Biochemist: The starting design is a nanobody against an acyl carrier protein from Actinomycetes.

The target sequence is: MARTDDIKKYLIEQFLLETTVEDLADDYDLLANGVVDSLGLLTLVSWLETEYRLDIDALDIAPENFRTVAAIDAFLKQADAVADGTR

The nanobody sequence is: QWQLVESGGGLVQAGGSLRLSCTASGRTFSRSFMGWYRQTAGNEREWVAWILSQGRAFYADSVKGRFTISRDNAKNTVYLQMNSLKPEDTAVYYCARAVYDPGTRELYLYWGQGTPVTVSS

How does it sit on the target?

Structural biologist: Every structure and outcome here is computed, not measured. Numbering is sequential along each chain, with no antibody scheme, and residues are the binder's unless I assign them to the target.

Phe33 in CDR1, Trp50 in CDR2, and Leu107 and Leu109 in CDR3 cover a helical patch formed by target Leu39 and Leu42. Framework Tyr37 and Trp47 meet target Ser38, and Tyr100 rests on target Ser46. More of CDR2 follows the target from Asp57 along a loop to Pro63.

Biochemist: What happens with asparagine in place of Phe33?

Structural biologist: It is predicted to destabilize the complex strongly. The phenyl ring lies against target Leu42, and a small polar amide probably covers that leucine poorly. No reliable pose emerges, so the new contacts are unknown.

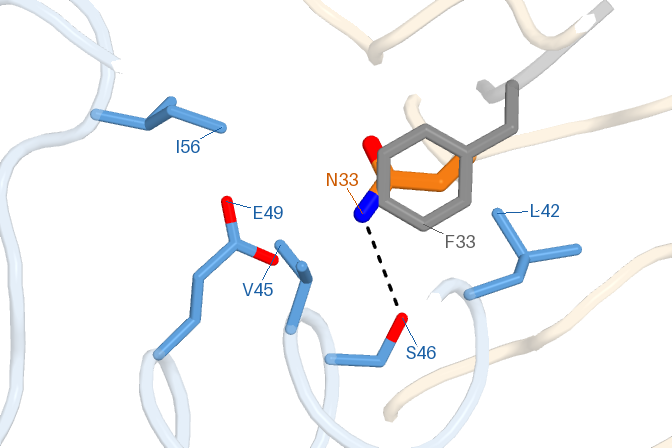
Asparagine in place of Phe33 near target Leu42, with the old side chain gray, the new one orange and target residues blue. Dashes in these pictures mark polar contacts in a single prediction; the text counts only contacts that most of the models share.

Biochemist: And serine in place of Arg56, with isoleucine in place of Phe58?

Structural biologist: This CDR2 pair is predicted to stabilize the complex and becomes the running best. Arg56's salt bridge to target Asp60 and hydrogen bond to the target Leu59 backbone give way to a serine bond to the target Ile61 backbone. Ile58 keeps only target Pro63 from the phenylalanine's contacts. The short serine may fit the loop better, but neither mutation is tested alone.

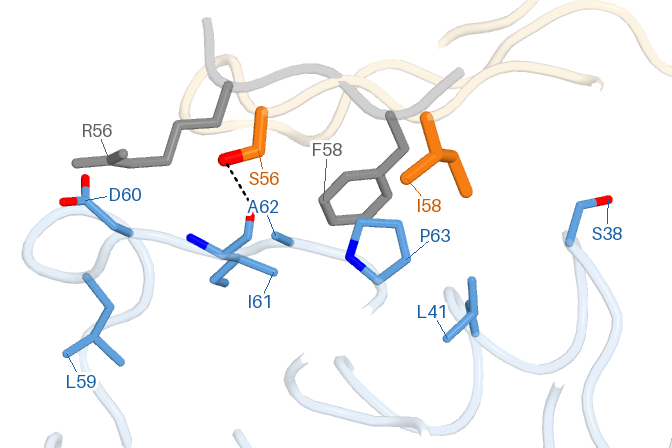
Serine in place of Arg56 and isoleucine in place of Phe58, along target Leu59 to Pro63.

Biochemist: On that background, what about aspartate in place of Phe33 and phenylalanine in place of Leu109?

Structural biologist: Together they are predicted to destabilize the complex severely. The original residues cover target Leu42 and Leu39, respectively, and the variant cannot be placed with confidence. A charge beside that greasy patch could be costly, as could the added bulk.

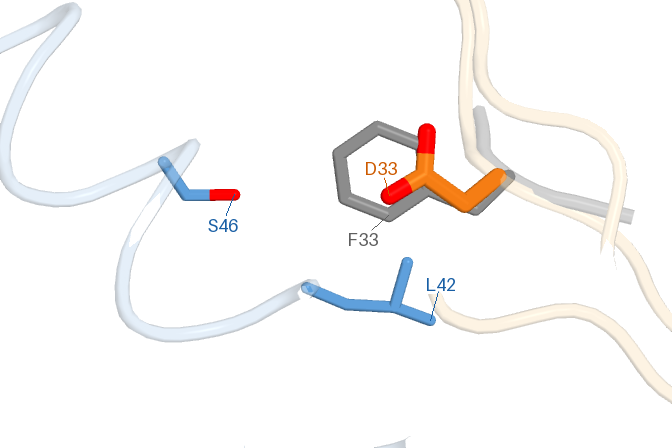
Aspartate in place of Phe33, overlaid on the earlier pose near target Leu42 and Ser46.

Biochemist: Suppose aspartate in place of Phe33 comes with phenylalanine in place of Trp50.

Structural biologist: That design is predicted to destabilize the complex. Both positions still touch target Leu42, but the smaller ring at 50 loses target Leu39. Thinner hydrophobic cover is a plausible cause, with either mutation contributing.

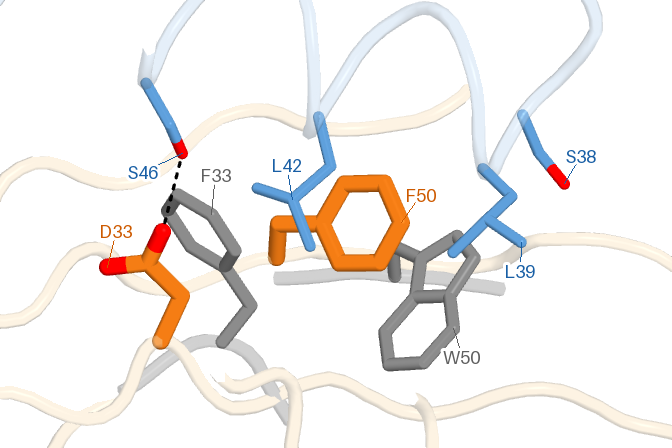
Phenylalanine in place of Trp50 and aspartate in place of Phe33, near target Ser38, Leu39 and Leu42.

Biochemist: How about phenylalanine in place of both Ile58 and Leu109?

Structural biologist: The prediction is a destabilized complex. Phe58 adds target Ala62 to its contact with target Pro63, and Phe109 stays on target Leu39, while Trp50 leaves target Ser38. These contacts do not clearly explain the loss.

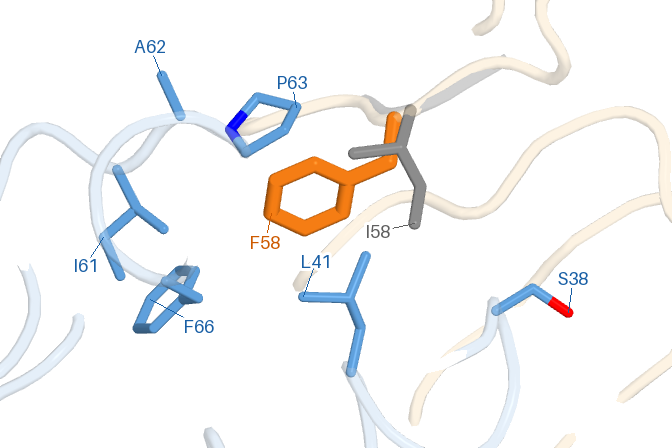
Phenylalanine in place of Ile58, near target Ala62 and Pro63.

Biochemist: What does glycine in place of Leu109 do?

Structural biologist: It is predicted to destabilize the complex greatly, leaving no dependable pose. Leu109 rests against target Leu39. Glycine has no side chain to offer there and may also loosen CDR3.

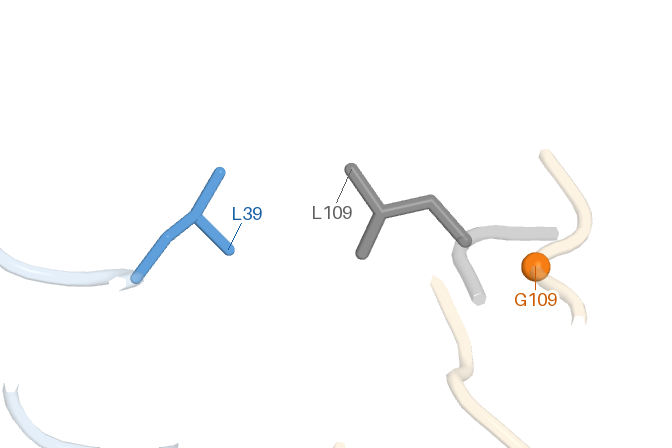
Glycine in place of Leu109, overlaid on the earlier pose beside target Leu39.

Biochemist: And isoleucine in place of Pro102, with lysine in place of Leu107?

Structural biologist: Strong destabilization is predicted, and the new arrangement is uncertain. Pro102 only grazes target Thr50, whereas Leu107 lies across target Leu39, Leu42 and Thr43. I suspect the charge on that largely nonpolar surface, although losing proline could also reshape CDR3.

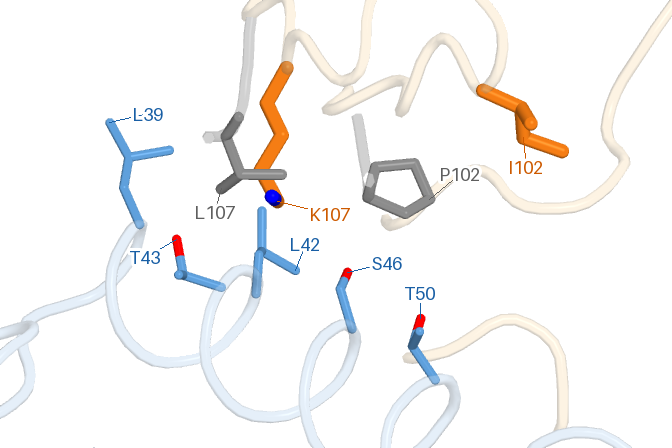
Lysine in place of Leu107 and isoleucine in place of Pro102, near target Leu39, Leu42 and Thr50.

Biochemist: What about proline in place of Trp50?

Structural biologist: This mutation is predicted to destabilize the complex sharply. The indole spans target Ser38, Leu39 and Leu42, and without it no trustworthy pose appears. Proline cannot cover that area and may distort the strand.

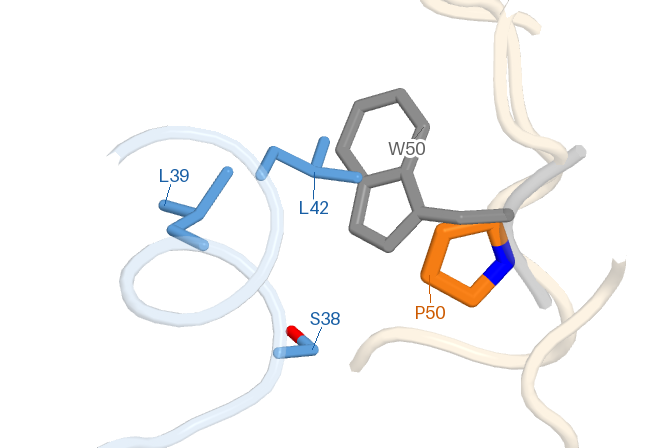
Proline in place of Trp50, overlaid on the earlier pose near target Ser38, Leu39 and Leu42.

Biochemist: And tryptophan in place of Ile58?

Structural biologist: It is predicted to stabilize the complex, and joins Ser56 in the running best. Isoleucine touches only target Pro63. Tryptophan also reaches target Leu41, Leu42 and Ala62, and hydrogen-bonds to the target Ile61 backbone. A broad ring with an NH donor seems well suited to bridging the target's helix and loop.

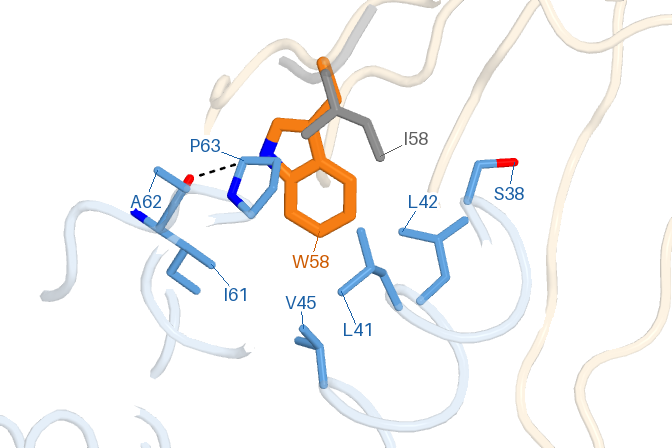
Tryptophan in place of Ile58, among target Leu41, Leu42, Ile61 and Pro63.

Biochemist: From there, what about leucine in place of Phe33 and asparagine in place of Gln54?

Structural biologist: The pair is predicted to destabilize the complex strongly. Leu33 keeps target Leu42 but trades target Ile56 for Val45. Asn54 bonds to target Ile56 and Asp57, where glutamine bonds to the target Leu59 backbone. Leu52 and Leu107 both lose target Leu42, which may outweigh the new hydrogen bonds.

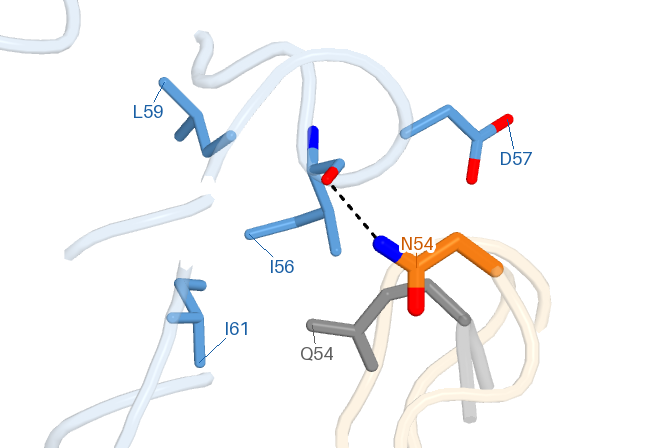
Asparagine in place of Gln54, near target Ile56, Asp57 and Leu59.

Biochemist: How does isoleucine in place of Trp50 fare?

Structural biologist: A large destabilization is predicted. Isoleucine holds target Leu42 but loses target Ser38, and Leu52 comes off target Leu42. New contacts elsewhere do not compensate, suggesting that position 50 needs the indole's breadth as well as its hydrophobicity.

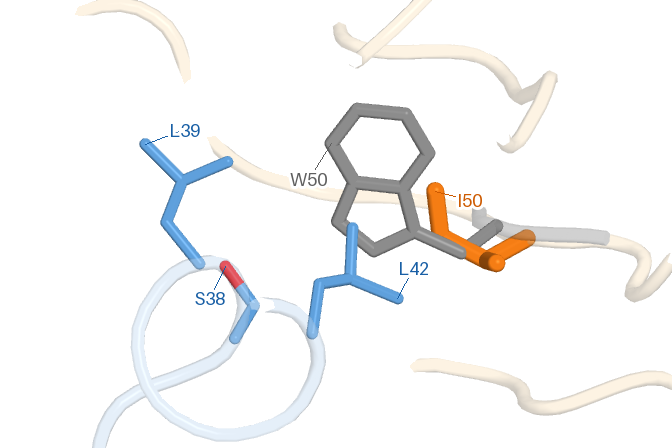
Isoleucine in place of Trp50, beside target Ser38, Leu39 and Leu42.

Biochemist: What about leucine in place of Phe33 by itself?

Structural biologist: Even alone, it is predicted to destabilize the complex greatly. Again position 33 exchanges target Ile56 for Val45. The binder shifts, and Trp50 and Leu52 lose target Leu42. A flat ring at 33 may help seat its neighbours in a way that branched leucine cannot.

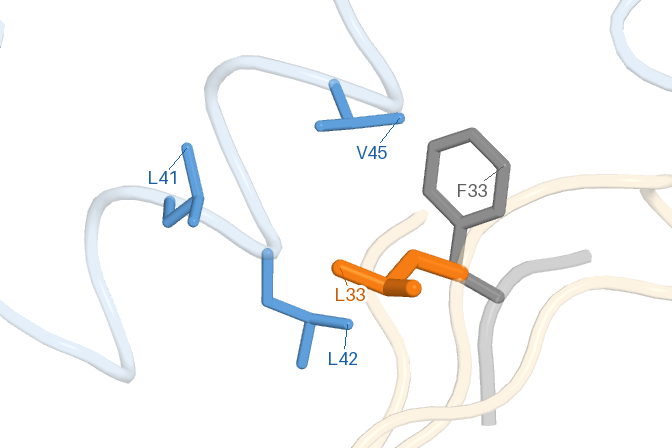
Leucine in place of Phe33 near target Leu41, Leu42 and Val45, with the old binder overlaid on the new pose.

Biochemist: And arginine in place of Tyr100, with threonine in place of Leu107?

Structural biologist: These are predicted to destabilize the complex. Arg100 keeps target Ser46 and gains a salt bridge to target Glu49, but loses target Trp47. Thr107 gives up target Leu39 and Leu42 and merely brushes target Ser46. The charge pair apparently does not repay the lost nonpolar contact.

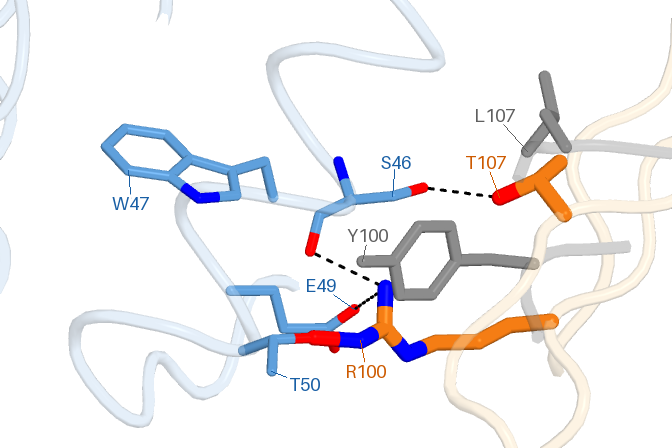
Arginine in place of Tyr100 and threonine in place of Leu107 near target Ser46, Trp47 and Glu49, with the old binder overlaid on the new pose.

Biochemist: What of asparagine in place of Gln54, with phenylalanine in place of Trp58?

Structural biologist: The complex is predicted to be destabilized. Asn54 adds a bond to the target Ile56 backbone, but Phe58 retains only target Pro63, losing the indole's hydrogen bond and helix contacts. That retreat is the likelier cause, though this design does not isolate it.

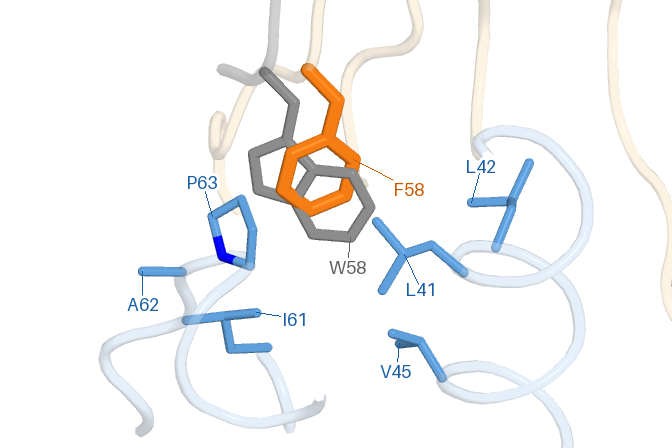
Phenylalanine in place of Trp58, near target Leu41, Ile61 and Pro63.

Biochemist: And asparagine in place of Tyr100?

Structural biologist: It is predicted to destabilize the complex. Tyrosine lies against target Ser46 and Trp47, while asparagine offers only a hydrogen bond to that serine. Leu107 also loses target Leu39. The ring's surface seems to be worth more here than the polar bond.

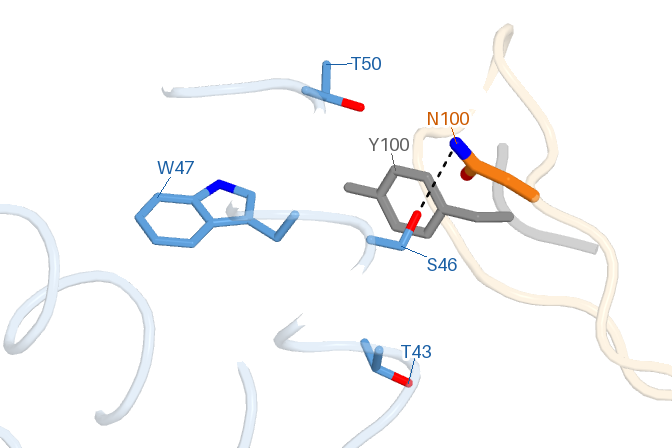
Asparagine in place of Tyr100, near target Ser46 and Trp47.

Biochemist: How about isoleucine in place of Gln54 and tyrosine in place of Leu107?

Structural biologist: That combination is predicted to destabilize the complex. Ile54 loses glutamine's hold on target Asp57 and Leu59. Tyr107 keeps both target leucines and adds target Thr43 and a hydrogen bond to target Ser46, but Tyr100 leaves that serine and Trp58 leaves target Leu42. Either the lost polar anchor or crowding by tyrosine could be responsible.

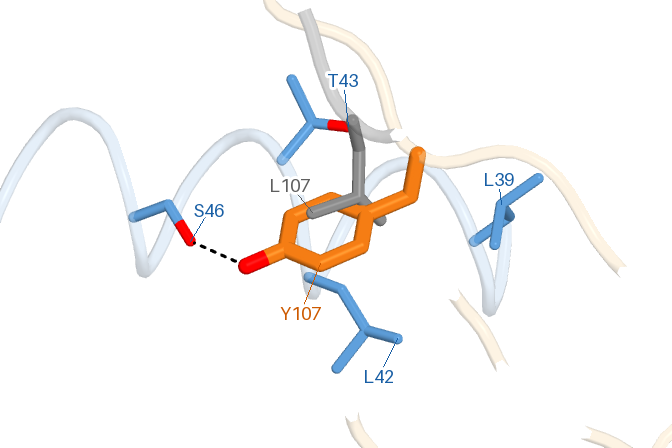
Tyrosine in place of Leu107, against target Leu39, Leu42, Thr43 and Ser46.

Biochemist: What happens with serine in place of Phe29 and asparagine in place of Gln54?

Structural biologist: They are predicted to destabilize the complex severely. Asn54 stays on target Asp57, gaining a hydrogen bond there but losing the one to target Leu59. Neither residue at 29 has a lasting target contact, so the interface hardly explains so large an effect. Phe29 may support the CDR1 fold from within.

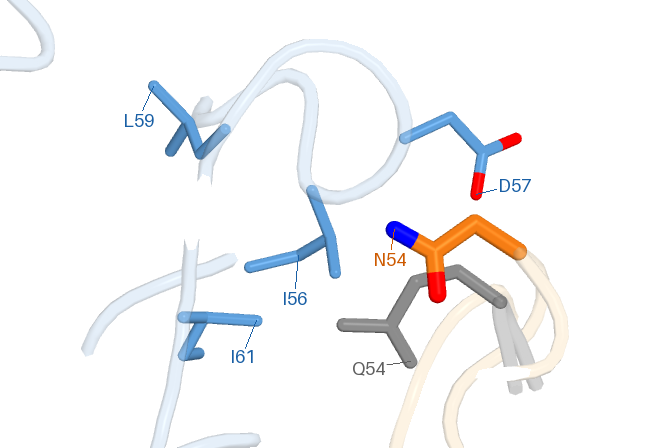
Asparagine in place of Gln54, beside target Asp57 and Leu59.

Biochemist: And leucine in place of Trp58?

Structural biologist: Destabilization is the predicted result. Leucine keeps target Ala62 and Pro63 but loses target Leu41, Leu42 and the bond to the target Ile61 backbone. This single mutation supports the idea that the indole's reach across helix and loop matters.

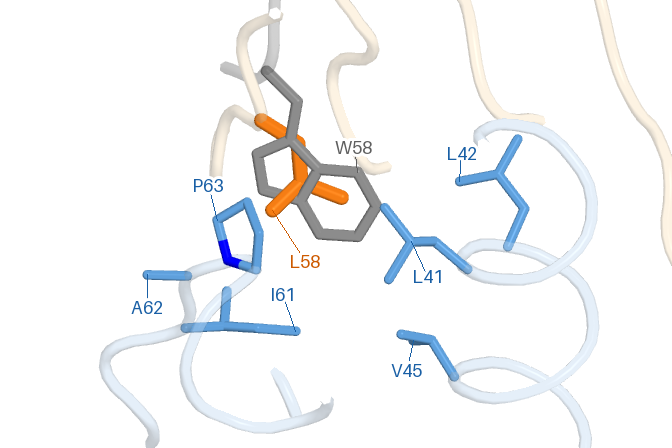
Leucine in place of Trp58, near target Leu41, Leu42, Ala62 and Pro63.

Biochemist: What about histidine in place of Phe33?

Structural biologist: It is predicted to stabilize the complex and becomes the running best. His33 keeps target Leu42 and lets go of target Ile56. Meanwhile Trp50 bonds to the target Ser38 backbone, Trp58 reaches target Val45, and Pro102 settles on target Thr50. A smaller ring that is still flat and aromatic may let its neighbours sit closer.

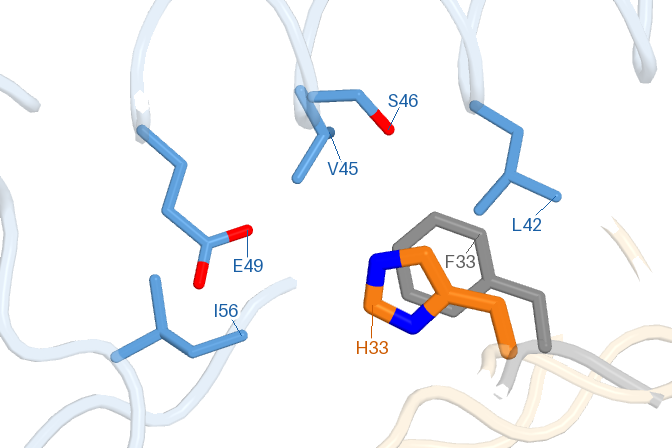
Histidine in place of Phe33, near target Leu42, Val45 and Ile56.

Biochemist: Which design is best overall?

Structural biologist: The one with histidine in place of Phe33, serine in place of Arg56 and tryptophan in place of Phe58. It is predicted to form a far more stable complex than the starting design.

Its sequence is: QWQLVESGGGLVQAGGSLRLSCTASGRTFSRSHMGWYRQTAGNEREWVAWILSQGSAWYADSVKGRFTISRDNAKNTVYLQMNSLKPEDTAVYYCARAVYDPGTRELYLYWGQGTPVTVSS

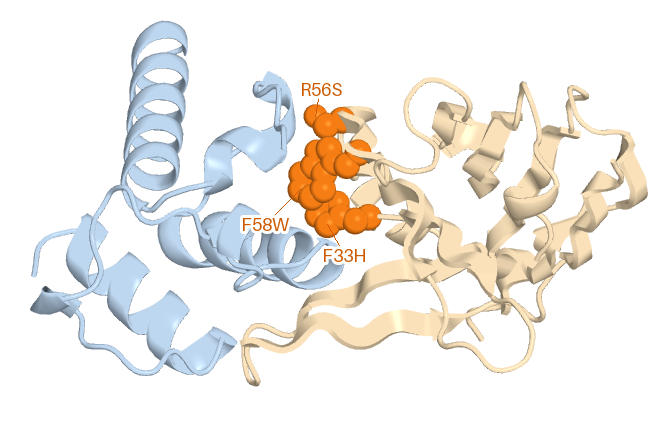
The whole final complex, with the target pale blue, the binder pale orange and side chains that differ from the start as orange spheres.

Biochemist: So what does this target want from a binder?

Structural biologist: The predictions favor broad nonpolar cover over target Leu39 and Leu42, supplied by Trp50, Leu107 and Leu109, with a flat ring at 33, preferably histidine. They favor tryptophan at 58 to link the target's helix and loop, and tyrosine at 100 against target Ser46 and Trp47. Along the target loop, the best design uses neutral polar Gln54 and Ser56 to bond to the backbone, though the evidence for those two and for Leu107 comes only from paired mutations.

They argue against shrinking Trp50, Trp58, Tyr100 or Leu109, against removing the ring at 33 and, less certainly, against charges beside the target leucines or the loss of Phe29. An added hydrogen bond or salt bridge is not expected to make up for uncovering the hydrophobic patch.